# A nanobody against a Streptomyces DNA-binding protein

The target was a DNA-binding protein from Streptomyces, or possibly one domain of it. Its site combined helical residues, including Pro106 and the stretch from Leu120 to Asp129, with loop residues such as Lys63 and Gly132 to Asp135.

Target sequence: MTLSTTTSAPITPLKPTHQRVAQHFVDGLTTQEITTRTGLSPHTVRQYVRDIRVSVHCPPRCKPHVLVHRLVVTEQVAPPKTDRATPELNAEKRLLLKAVAELSSPRDIALAAKIAPADLRSALDELLDETGAADVTQLVVLAHAWHLLGTKPTGTVESGAAK

Starting nanobody: QVQLVESGGGLVQAGDSLTLSCAASGRTSSISAMGWFRQHPGKEREFVASISLSRGSTYYADSVKGRFTISRDDVKNMVYLQMNSLKPEDTAVYYCAAREIIIDDGLIIGYTYWGQGTQVTVSS

Folding the sequences together gives this model.
């Protein structure tokens, strides 16, 4: 049994201006880079990110790695793509990856991943090494591009004939 | 506070070898790995190689496996990237980086210290 809660509560699609900021955020742009691309002030970009958190039902002050996960699973951004080869991750590493995508606190991550708190640091170290990700936010985006994170756990799956 | 300084870049011909060096200074118990990334013109920075400080394990991007070797001298706080059988596609700015994992009050997980970069150019 996963610990995920029912998150199927209605999601209001992001307004176009917020969606543009969300897309840049998932693409890895810093606040400064987003201000340059959009012409918005840094204050406005940060305000938009706060609004985006609410819209996708992220907890207040959720970490960037959780926010990018929510943005992808709620389909508020284009599906991530990558040319990097998909890493082979064992079941334990896939569980940790899911926990990192969903949870902001180290204690919650360790609990969900079934990892002793003392082992969390080394487990995250190994996960970054095995994936080549520069940080956990990029890791979650790449994980979606590699299809290593579930988007919708539905009983009906449309087969992608051309992809 | 950690400072990273790369050296060893330059212009070489295809098939040549080159060794990059990275000198680390400062101290932090939060540094878990050292690595090399590279950035081709107009592209995002990409992972090349890393070495775990606690385990000594090494990891490589598929594009460099068998040609590049990362190593570390713990006494000198040096990390090296030996690059053999260089190809024009290896032309990039190479960055040394240090990975932190801090899980106390905040959650800092990733490469947070970066060098200035050193240019490697491989001509045909």

Numbering runs sequentially along each chain, without an antibody scheme. All structures and binding outcomes here were computed, and none was measured. Each step changed the parent sequence, the best design up to then, and was compared with it.

## The CDR3 tip and the acidic patch

Step 1, G106E in CDR3, left computed binding about level. The glycine had no steady contact, while the glutamate formed a salt bridge with target Lys63. That pairing brought no clear benefit, and the change was not kept.

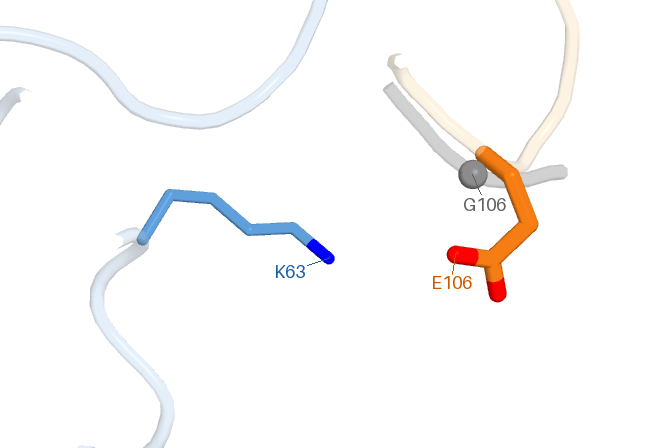
G106E near target Lys63, with the old side chain gray, the new one orange and target residues blue. Each close-up shows one of several predicted models, with close polar atoms joined by dashes; a bond that most other predictions lack is treated as absent in the text.

Step 2 paired S30D in CDR1 with R99S in CDR3, and computed binding fell sharply. No reliable pose emerged. The backbone of Ser30 had hydrogen-bonded to target Arg121, while Arg99 had made salt bridges with target Asp125 and Asp129 and leaned on Leu128. Serine lacks that charge and reach, though either change could have contributed.

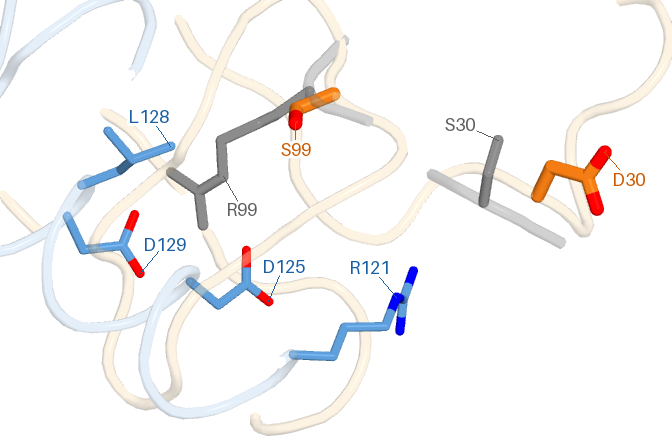
R99S and S30D laid onto the earlier pose, with target Arg121, Asp125, Leu128 and Asp129.

In step 3, R99E alone made the modelled interface deteriorate severely, again without a credible pose. Glutamate probably replaced attraction to the target's aspartates with repulsion. Arg99 stayed.

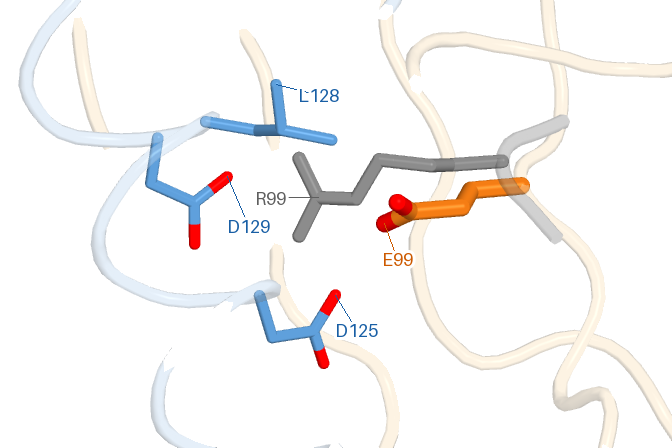
R99E laid onto the earlier pose, with target Asp125, Leu128 and Asp129.

## The helix face and its borders

Step 4 combined S32Q in CDR1 with I101E in CDR3. Computed binding went far down, and the nanobody could not be placed confidently. Ser32 had hydrogen-bonded to target Asp125, and Ile101 had rested against target Arg121, Leu124 and Asp125. An acid beside that leucine and aspartate seemed a poor match, but the glutamine's share was unknown.

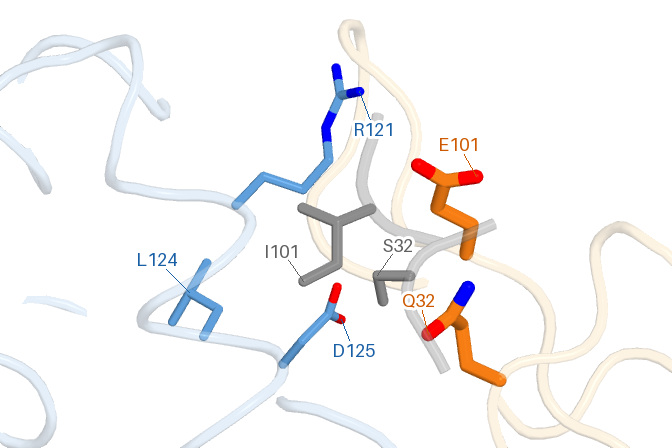
I101E and S32Q, with target Arg121, Leu124 and Asp125.

With S29F in CDR1 and I109N in CDR3, step 5 also saw the modelled interface deteriorate badly, leaving the pose uncertain. Ser29 had no steady contact. The binder's Ile109 had nestled against target Leu124, Leu128 and Val136, with a backbone hydrogen bond to the last. Polar asparagine plausibly suited this oily surface less well, although it was not tested alone.

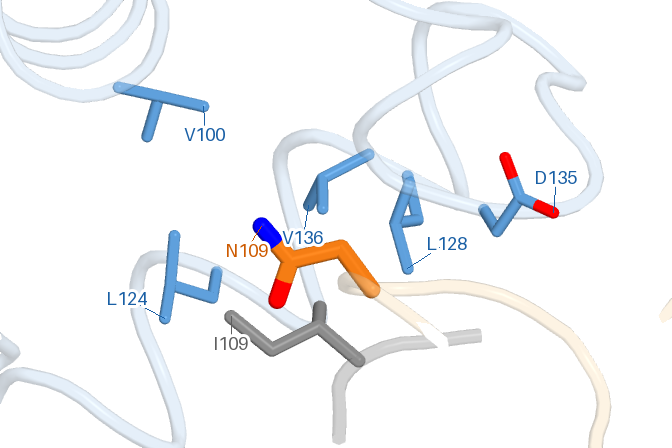
I109N laid onto the earlier pose, with target Val100, Leu124, Leu128, Asp135 and Val136.

S50H in CDR2, step 6, sent computed binding down. Histidine kept the serine's hydrogen bond to target Asp129 and added packing against it. The contacts did not explain the loss, though the ring may have been too bulky.

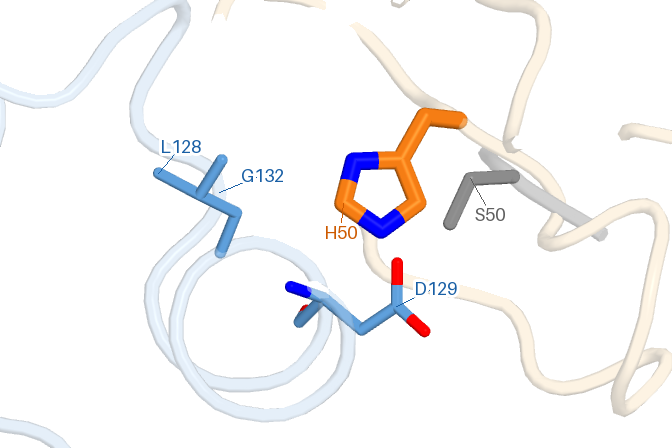
S50H, with target Leu128, Asp129 and Gly132.

Step 7 brought S57H in CDR2 and I103L in CDR3, and the modelled interface improved. Position 57 had no steady contact before or after. Ile103 had touched target Pro106 and Leu120, and leucine extended this to Arg121 and Leu124. The binder's Asp105 also gained a backbone hydrogen bond to target Lys63, and its Leu107 now lay against that lysine. Leucine branches farther from the backbone and may have fitted the helix better, but neither change was isolated. Both entered the parent sequence.

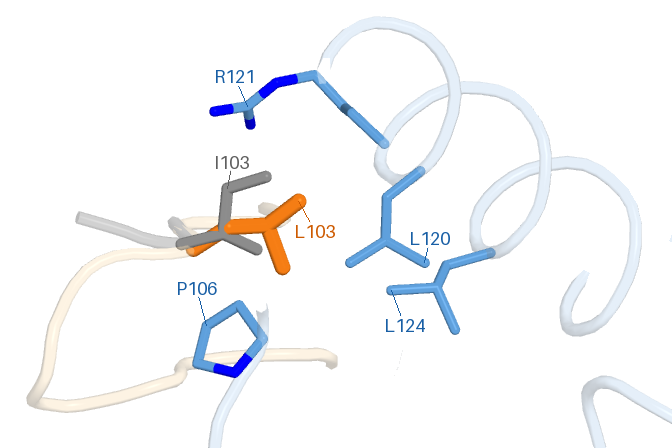
I103L, with target Pro106, Leu120, Arg121 and Leu124.

After R99T and L107N, both in CDR3, computed binding dropped steeply in step 8, and no dependable pose remained. Threonine could not supply Arg99's salt bridges, and asparagine replaced a leucine that had covered target Lys63, His65 and Pro106. Either loss might have sufficed.

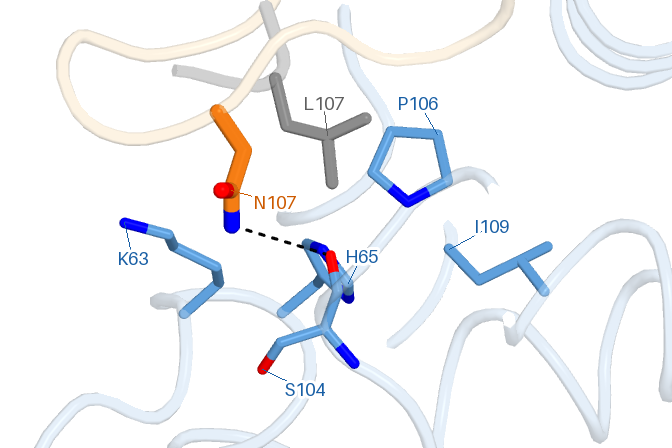
L107N, with target Lys63, His65, Ser104, Pro106 and Ile109.

Step 9 made the single change I101V, and the modelled interface deteriorated. Valine retained the backbone bond and packing with target Arg121 but no longer reached Leu124 or Asp125. The binder's Leu107 also lost contact with target Lys63. Isoleucine's extra carbon apparently helped span the helix, so it stayed.

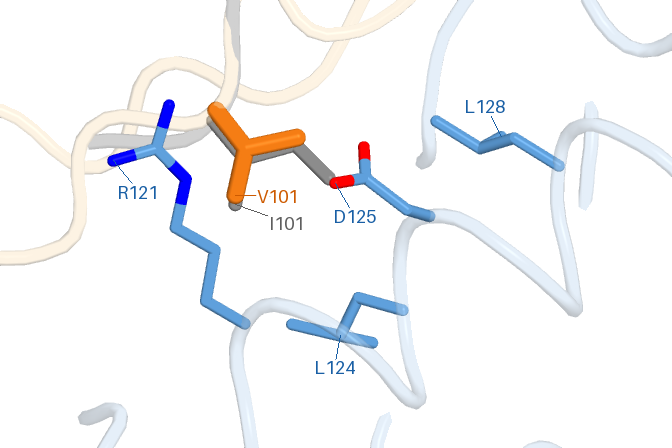
I101V, with target Arg121, Leu124, Asp125 and Leu128.

## CDR2 and the edges of the site

Y59F in CDR2 and L103H, step 10, took computed binding down a long way. Tyr59 had hydrogen-bonded to the backbone of target Asp129 and Glu130 and packed against both and Gly132. Phenylalanine, lacking the hydroxyl, kept only the packing on Asp129. His103 gave up the leucine's hydrophobic patch and merely grazed target Arg121. The binder's Ile101 and Asp105 lost their backbone bonds too. Both changes removed contacts, so neither could be singled out.

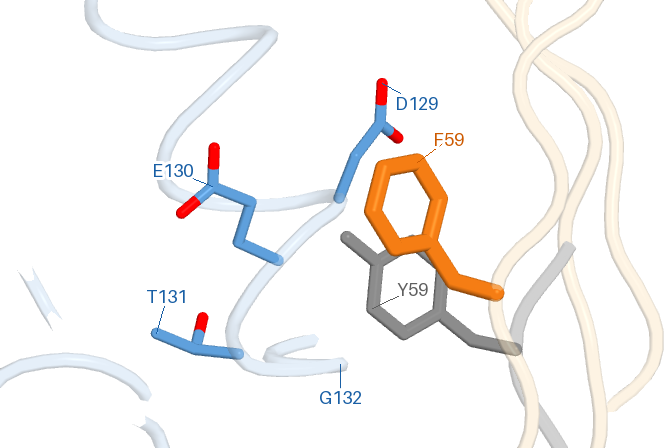
Y59F, with target Asp129, Glu130, Thr131 and Gly132.

Step 11 introduced S52K in CDR2 and G110R in CDR3, and the modelled interface deteriorated greatly. Lys52 traded the serine's hydrogen bond to target Asp129 for packing on Asp125 and Glu126. Arg110 lay against target Asp135, which glycine had only brushed. Neither formed a salt bridge. Binder Ile101 also slipped off target Leu124, and binder Asp105 lost its bond to Lys63, suggesting that the long side chains disturbed the fit.

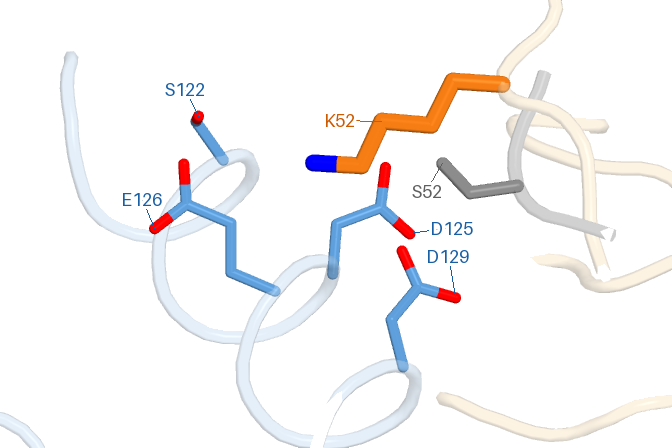
S52K, with target Ser122, Asp125, Glu126 and Asp129.

Computed binding went down with S32D and G110K in step 12. Asp32 put a like charge beside target Asp125 where serine had offered a hydrogen bond, a plausible cost. Lys110, like glycine, scarcely met the target. The binder's Leu107 moved from target Lys63 and Pro106 toward target Val100 and Ile109. The parent sequence stood.

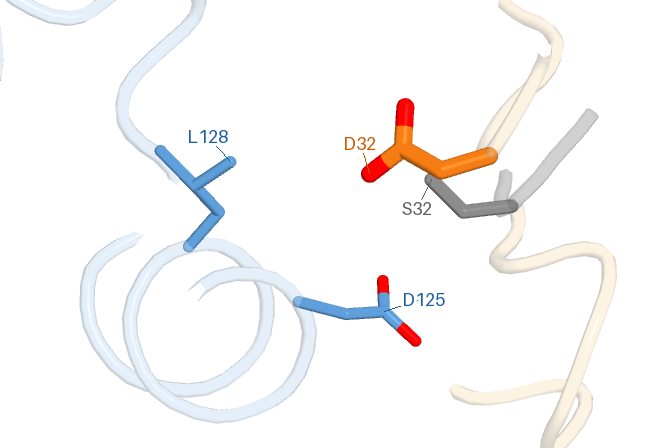
S32D, with target Asp125 and Leu128.

## CDR3 and neighbouring CDR1

Step 13 repeated G106E, now alongside His57 and Leu103, and computed binding went up. The glycine had lightly touched target Lys63, yet the glutamate made no steady contact, and binder Arg55 stopped packing on target Glu126. These contacts did not account for the gain, though longer-range attraction or a less flexible loop might have. Glu106 joined the parent sequence.

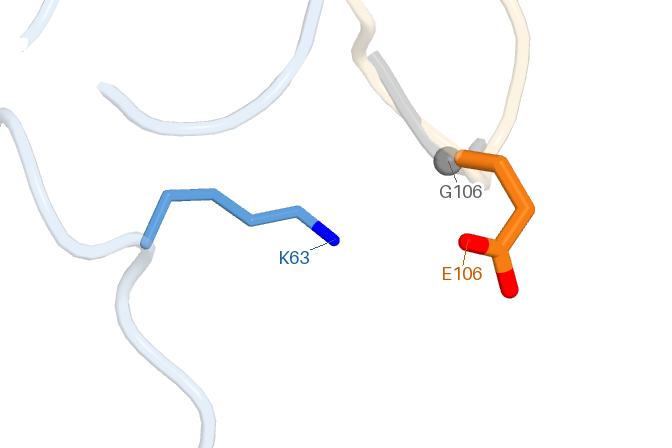
G106E, with target Lys63.

S32H and H57S, step 14, left the modelled interface about as good as before. His32 exchanged the hydrogen bond to target Asp125 for packing on Arg121, while position 57 still had no steady partner. This hinted that neither Ser32 nor His57 was essential, unless the effects cancelled. Neither change was adopted.

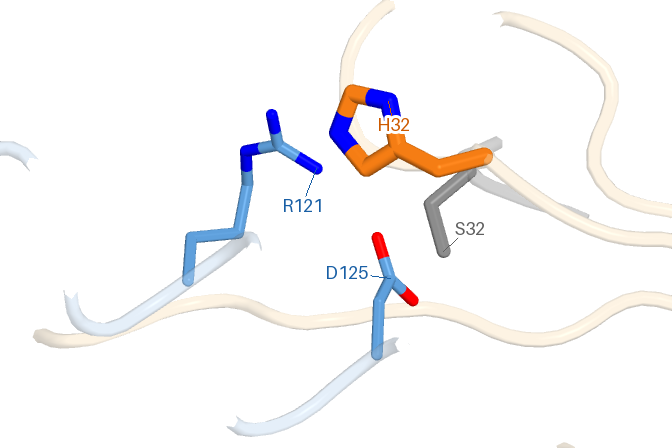
S32H, with target Arg121 and Asp125.

In step 15, I101M and Y111T in CDR3 made the modelled interface deteriorate heavily. Methionine touched target Arg121 and Leu124, with a backbone bond to the former, but missed Asp125. Thr111 lost the tyrosine's packing and backbone bond with target Ala134. The pose shifted, bringing the binder's Thr112 and Trp114 to that alanine and breaking the backbone bond between binder Ile109 and target Val136. Losing this backbone pairing was a plausible cause, but the changes were not separated.

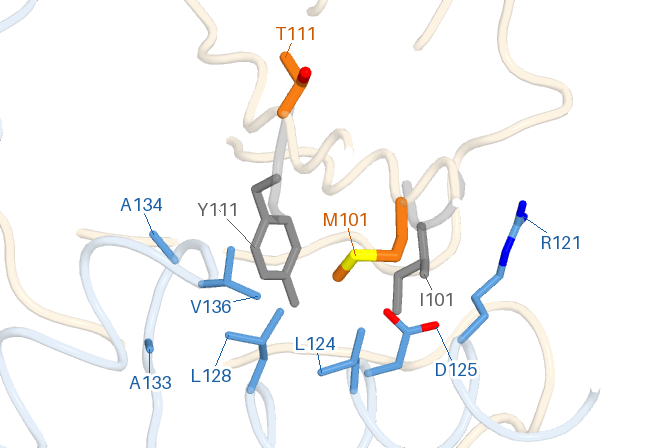
I101M and Y111T, with target Arg121, Leu124, Asp125, Leu128, Ala133, Ala134 and Val136.

## The whole interface

The best design came from step 13 and carried S57H, I103L and G106E. Its computed binding was far above the start's, and its interface was predicted with confidence.

Final nanobody: QVQLVESGGGLVQAGDSLTLSCAASGRTSSISAMGWFRQHPGKEREFVASISLSRGHTYYADSVKGRFTISRDDVKNMVYLQMNSLKPEDTAVYYCAAREIILDDELIIGYTYWGQGTQVTVSS

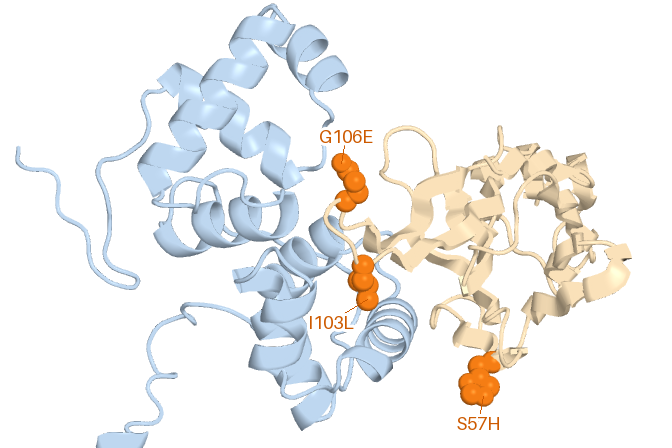
The final complex, with the target pale blue, the binder pale orange and side chains that differ from the start as orange spheres.

The predictions favored a long, positive side chain at binder position 99, facing target Asp125 and Asp129, with small Ser50 and Tyr59 also meeting Asp129. They favored aliphatic CDR3 residues on the hydrophobic surface: isoleucine at 101 across the helix, leucine at 103 between target Pro106 and Leu124, leucine at 107 by target Lys63 and His65, and isoleucine at 109 against target Val136. Binder Ile109 and Tyr111 paired with the backbone of target Val136 and Ala134, flanked by framework Phe37 and Phe47. Glutamate at binder position 106 helped only once His57 and Leu103 were present.

Single changes argued against an acid at binder position 99, the shorter valine at 101 and histidine at 50. Less certainly, because the changes came in pairs, the predictions disfavored polar replacements for the aliphatic CDR3 residues, an acid at 32, long basic residues at 52 or 110, and replacing the tyrosines at 59 and 111.